Redesigning a minibinder against a bacterial enzyme II B component

The target was the B component of the mannitol/fructose-specific enzyme II from a bacterial phosphotransferase system.

Target sequence: MDKKRIKILAVCGMGLGSSLVLKMTIEKALKELGLEGDVQTADIVTAKGAGLDVDVIITSKELAEQLGEVKVPIVTVKNYVNVKEFVEGLKRVLNL

Starting binder sequence: SNNVSIDDLIREANELAREVEELEREHPDSEHVRMLRLIVADAKEYIRKLKNADDEEELEITKRKLKSAVDLLKEVIAEARKELQN

Predicted structure:
Amino acid sequence: MDKKRIKILAVCGMGLGSSLVLKMTIEKALKELGLEGDVQTADIVTAKGAGLDVDVIITSKELAEQLGEVKVPIVTVKNYVNVKEFVEGLKRVLNL
Amino acid sequence: SNNVSIDDLIREANELAREVEELEREHPDSEHVRMLRLIVADAKEYIRKLKNADDEEELEITKRKLKSAVDLLKEVIAEARKELQN
Repeated sequence: MDKKRIKILAVCGMGLGSSLVLKMTIEKALKELGLEGDVQTADIVTAKGAGLDVDVIITSKELAEQLGEVKVPIVTVKNYVNVKEFVEGLKRVLNL
Repeated sequence: SNNVSIDDLIREANELAREVEELEREHPDSEHVRMLRLIVADAKEYIRKLKNADDEEELEITKRKLKSAVDLLKEVIAEARKELQN
């Protein structure tokens, strides 16, 4: 329990089903990287709210542009089921 | 402009949902098919909302969500077909 869990905010512009797909793919990427993490989903309105207490945001390019300047690294993905995009992006922002 | 009509989006979503049904019959245990079912469920809910909505702002938001779901369905179907080919 002394290992830090990585807090990820998945920002999806679609419904609950699509948000779950995004979360599932992130969880697969964390497993592939040997990392433990907590993945929360949010829509863009909630994500723009104050107090982003997460380590990484994963979203689309379009939603990343809507978020604007944030102090948390953003990973953008095009294909919500392509685990390789998520692994590559997480490696980059986590310096792995 | 790339302003697709609501009727065209609904038609395209229904065509994609039918394609997902075919993939489901052929590969019922595929992880991609499980994900596709979730996205189709979102798309069907948006179609229902578009047919019953009377608020113009809600219509525009729901139209954008349906378009995003349609785009995601296309991407995931392409990935599924690539992986399920041999």

All structures and changes in binding described here were predicted, not measured.

The first step changed the binder's His32 to Ile, on helix 2, and the predicted outcome was a large improvement in binding. Histidine had only grazed the target's Val81, whereas isoleucine packed against it, probably a better match for that nonpolar side chain. This design became the running best.

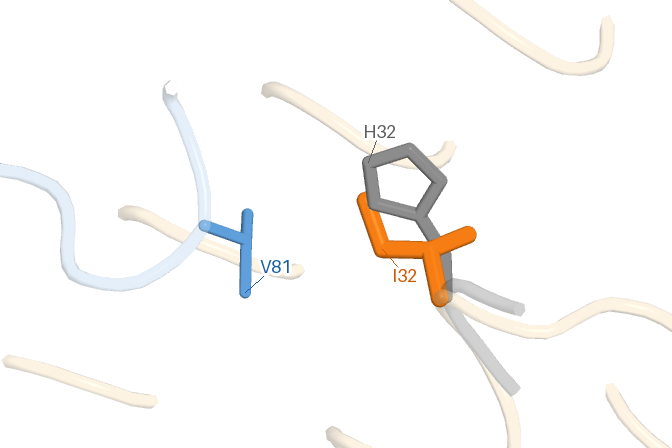
His32 to Ile beside target Val81, with the old side chain gray, the new one orange and the target's residues blue. These views use one predicted model apiece and draw its polar contacts as dashes; the text counts only contacts that most of the models share.

When it came to Glu31 to Lys, also on helix 2, modelled binding got worse. Reversing the charge broke a salt bridge to the target's Lys28, and the new lysine found no lasting partner as the binder shifted. Glu31 was retained.

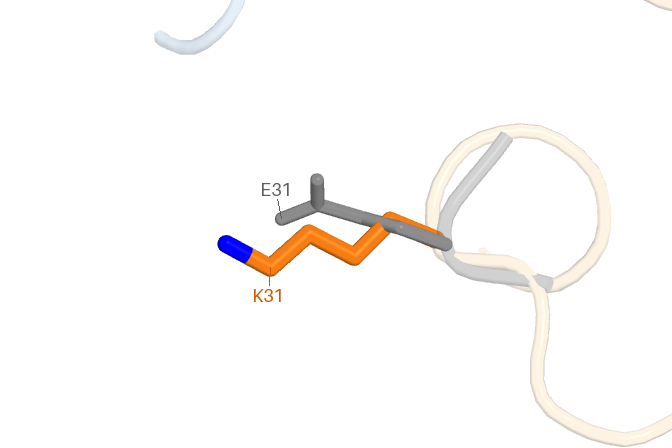
Glu31 to Lys, with the old binder laid onto the new pose and no target residue near enough to draw.

Asp42 to Ser, on helix 2, greatly weakened predicted affinity and was rejected. Aspartate had hydrogen-bonded to the target's backbone at Gly15, Gly17 and Ser18, where a loop enters a helix. Such sites expose amide groups that suit a carboxylate, and serine, shorter and neutral, probably could not substitute. The variant could not be placed reliably on the target.

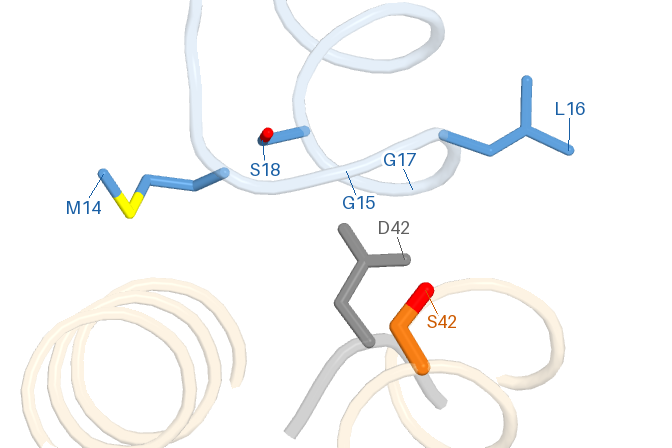
Asp42 to Ser beside target residues Met14 through Ser18.

Against the target, Met35 to Thr on helix 2 with Glu75 to Met on helix 3 made for a worse predicted binder. Met35 had rested on the target's Val21, Met24 and Val81, while threonine only skimmed the surface. Position 75 traded a salt bridge with target Lys78 for packing against Asn79. Either edit could have been responsible, and neither was kept.

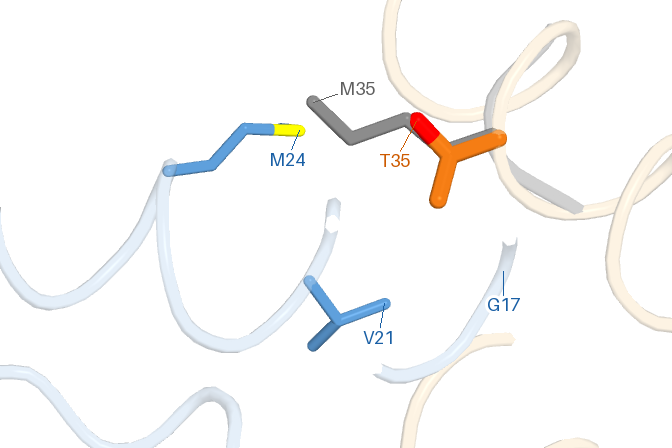
Met35 to Thr near target Gly17, Val21 and Met24, with the old binder laid onto the new pose.

Following Asp42 to Gln, computed affinity fell far below that of the running best, and no dependable binding arrangement emerged. Glutamine can form hydrogen bonds but is longer and uncharged. Together with the serine result, this suggested a need for the charge and reach of aspartate, which stayed.

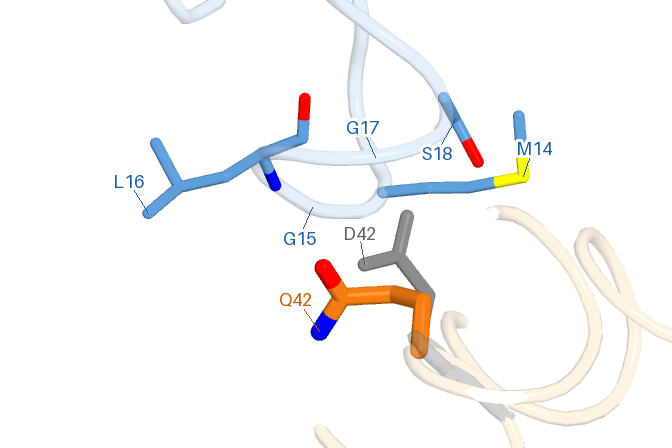
Asp42 to Gln beside target Met14 through Ser18, with the variant laid onto the earlier design's pose.

The predicted outcome of Tyr46 to Phe, on helix 2, together with Glu75 to Asn was essentially no change. Without its hydroxyl, the ring lost hydrogen bonds to the backbone of target Met14 and Gly15 but lay against Met14. Asn75 gave up the salt bridge to target Lys78. These polar contacts appeared dispensable or compensated, and the running best stood.

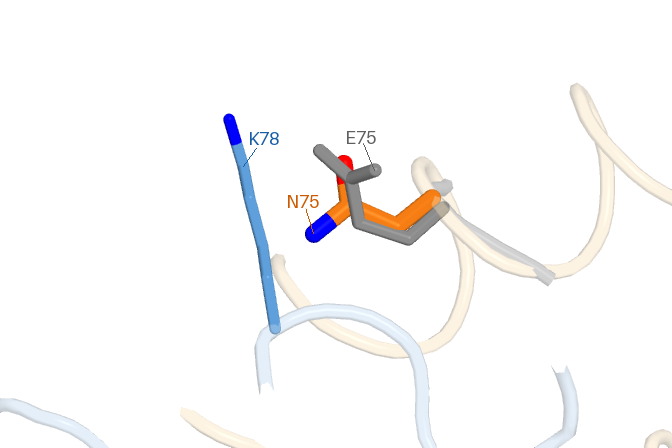
Glu75 to Asn beside target Lys78.

With Met35 to Ala, modelled binding got better. Alanine met the target's Leu20 in place of Val21, Met24 and Val81, and the binder shifted. Glu31 reached target Met24, Ile39 reached target Gly17, and Asp42 gained a hydrogen bond to the backbone of target Leu16. The small side chain may have allowed a closer fit, outweighing the lost contacts of Glu31, Ile32 and Leu38 with target Lys28, Val81 and Gly17, respectively. Ala35 was carried forward.

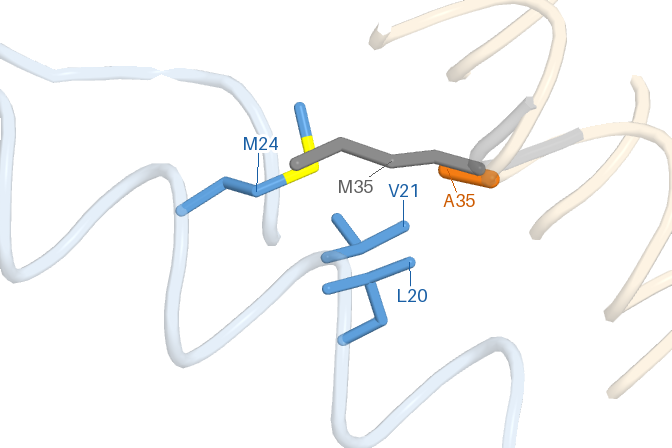
Met35 to Ala near target Leu20, Val21 and Met24, with the old binder laid onto the new pose.

Lys65 to Gly with Leu72 to Phe, both on helix 3, made for a weaker predicted binder and was discarded. Phenylalanine added the target's Met14 and Val21 to leucine's contacts with Ser18 and Tyr80, but Asp42 lost its hydrogen bonds to the backbone of target Leu16 and Gly17. The ring may have displaced that anchor. Lys65 had scarcely touched the target, although glycine could have destabilized the helix.

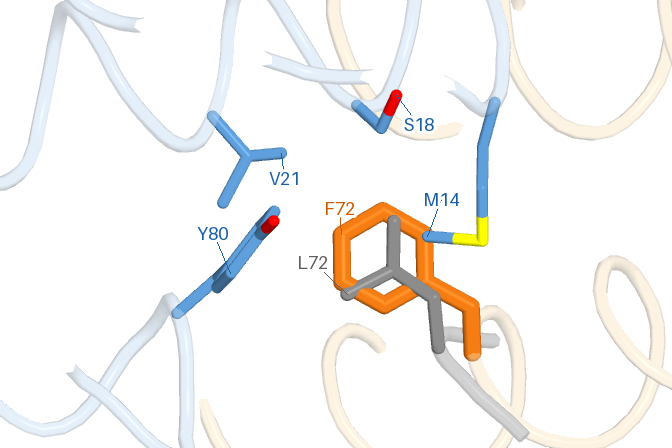
Leu72 to Phe among target Met14, Ser18, Val21 and Tyr80.

Computed affinity was roughly maintained after Ile39 to Val and Tyr46 to Leu, both on helix 2. Valine preserved the packing on target Gly17, while Leu46 lost the hydrogen bond to the backbone of target Met14 and made no stable contact. Tyrosine again seemed inessential, but neither edit was adopted.

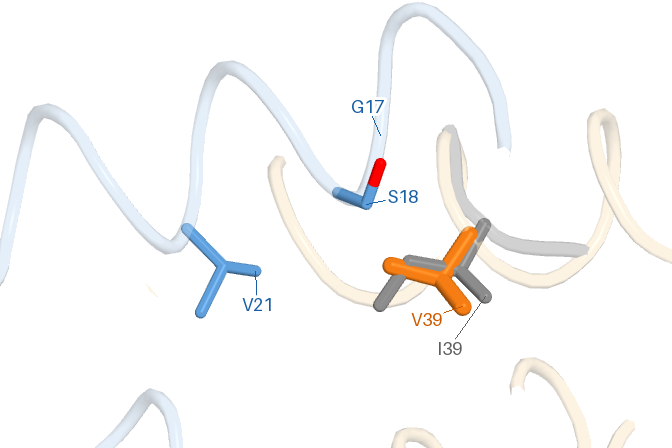
Ile39 to Val near target Gly17, Ser18 and Val21.

The outcome of Arg64 to Lys, on helix 3, was no appreciable change in predicted binding. The charge was conserved and neither side chain engaged the target consistently. Arg64 remained.

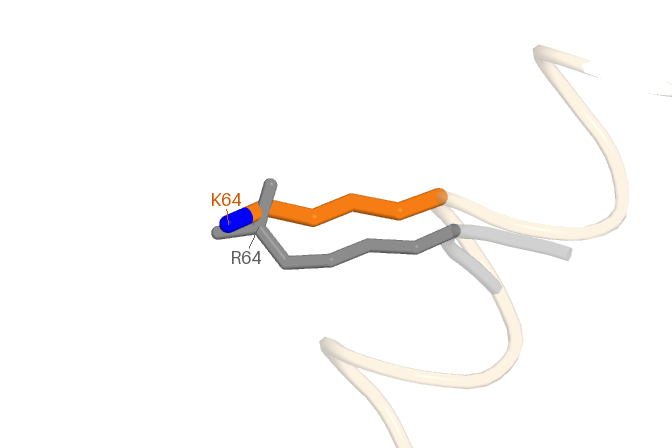
Arg64 to Lys, with no target residue close enough to show.

As for Ser68 to Tyr with Val76 to Trp, both on helix 3, modelled binding got much worse. Serine had fitted against the target's Met14, and valine against its Val21 and Val81. With aromatic rings at both sites, the binder had no reliable placement. Crowding was a likely cause, though it could not be assigned to either edit, and both were dropped.

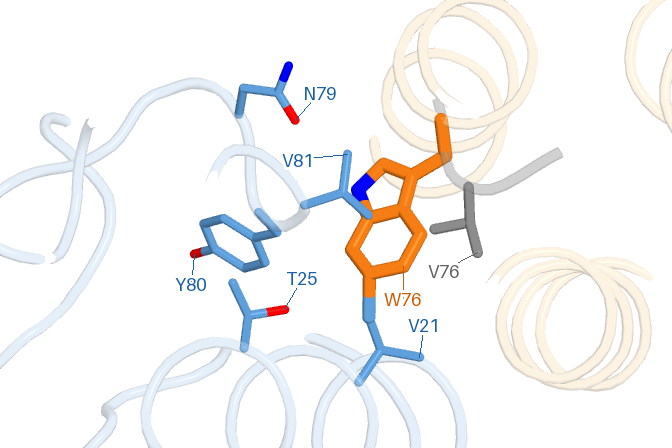
Val76 to Trp near target Val21, Thr25, Asn79, Tyr80 and Val81.

Ile39 to Leu left predicted affinity about as it was. Leucine kept the contact with target Gly17 and added Ser18 and Val21, but the broader packing brought no evident benefit. The running best was unchanged.

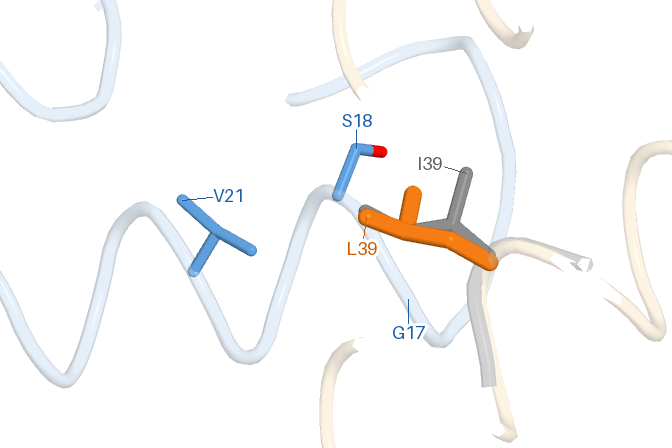
Ile39 to Leu near target Gly17, Ser18 and Val21.

Glu79 to Gln, on helix 3, made for a binder of similar computed strength and was set aside. Both side chains leaned on the target's Val81, a contact unlikely to depend on charge.

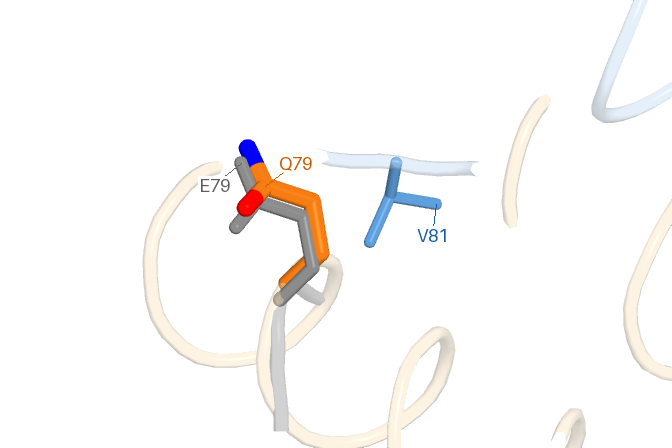
Glu79 to Gln beside target Val81.

Following Glu31 to Arg together with Ile39 to Leu, predicted affinity increased over the running best. Arginine kept the packing on target Met24 and formed a salt bridge with target Glu27. Leu39 touched the target's Ser18 as well as Gly17, and Tyr46 gained packing on target Met14. Since Leu39 alone had been neutral, the gain probably came from arginine, by itself or in concert with leucine. Lysine here had hurt an earlier design, so arginine's reach or the shifted pose may have mattered beyond charge. Both edits were kept.

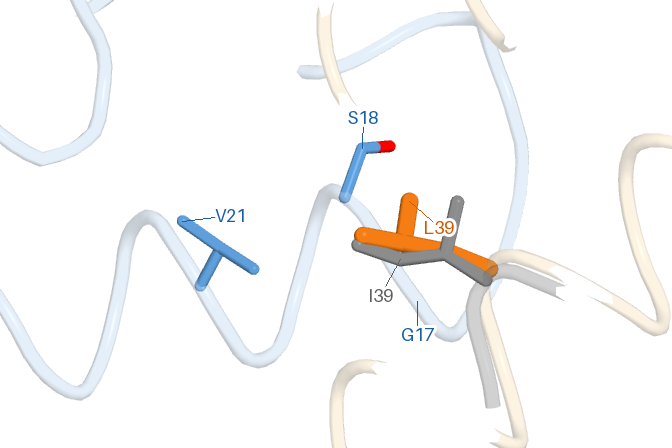
Ile39 to Leu, from the paired edit, beside target Gly17, Ser18 and Val21.

The predicted outcome of Ala35 to Phe was a large loss of binding. The ring lay on the target's Val21 and Met24 instead of Leu20, while Arg31 lost its packing on target Met24 and Tyr46 its hold on target Met14. Bulk here probably propped helix 2 away from the surface, consistent with alanine's advantage over methionine. Ala35 stayed.

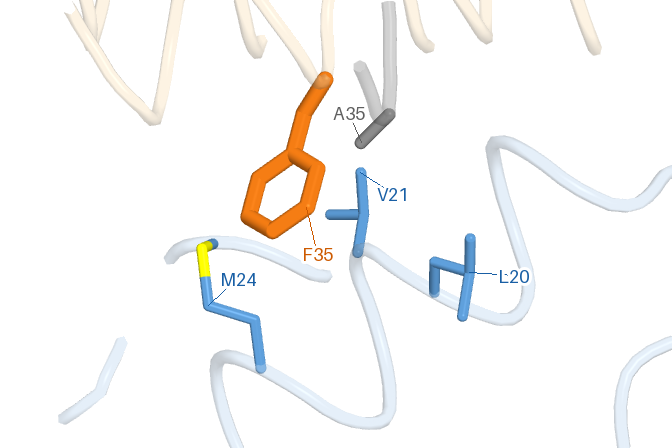
Ala35 to Phe near target Leu20, Val21 and Met24.

When it came to Ala69 to Val, on helix 3, modelled binding got better. Alanine had hardly reached the target's Met14, whereas valine packed against it, plausibly filling a small hydrophobic gap. The edit was kept.

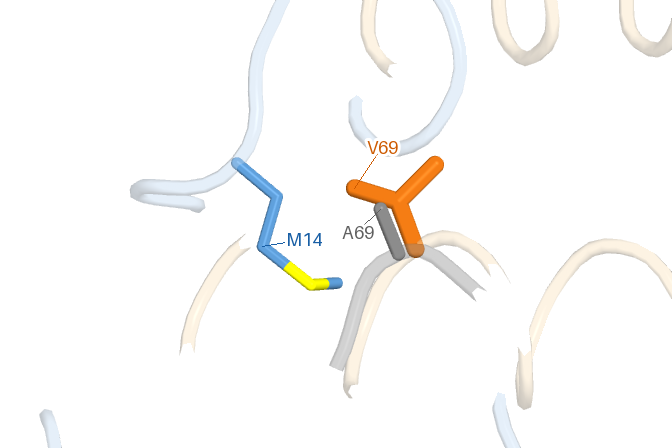
Ala69 to Val beside target Met14.

This step produced the best design overall, carrying Glu31 to Arg, His32 to Ile, Met35 to Ala, Ile39 to Leu and Ala69 to Val. Its interface was modelled with confidence, and it was predicted to bind far better than the starting design.

Final binder sequence: SNNVSIDDLIREANELAREVEELEREHPDSRIVRALRLLVADAKEYIRKLKNADDEEELEITKRKLKSVVDLLKEVIAEARKELQN

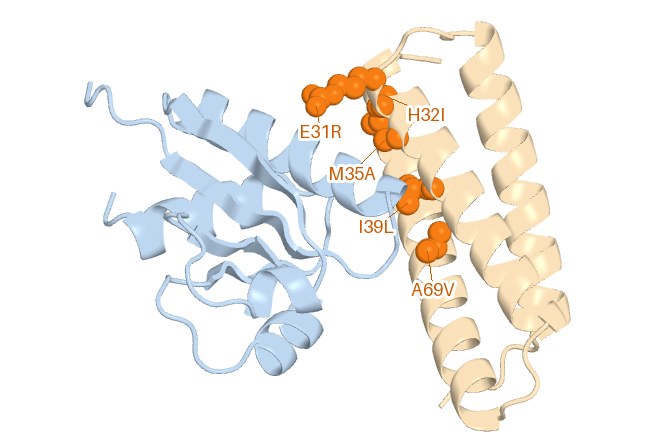
The whole final complex, with the target pale blue, the binder pale orange and side chains that differ from the start as orange spheres.

For this target, the predictions favored an aspartate at binder position 42, facing the target's backbone around Leu16 and Gly17. Elsewhere on helix 2 they favored a small residue at 35 against target Leu20, a hydrophobic one at 32, which ended up against target Met24, and arginine at 31 reaching target Glu27. Positions 39 and 46 tolerated the nonpolar alternatives tried.

On helix 3, the predictions favored modest side chains: valine at 69 and serine at 68 against target Met14, leucine at 72 against target Ser18 and Tyr80, and valine at 76 against target Val21 and Val81. They argued against neutral replacements for Asp42 and bulk at 35 and, on the less certain evidence of paired edits, against glycine at 65 and aromatic rings at 68, 72 or 76.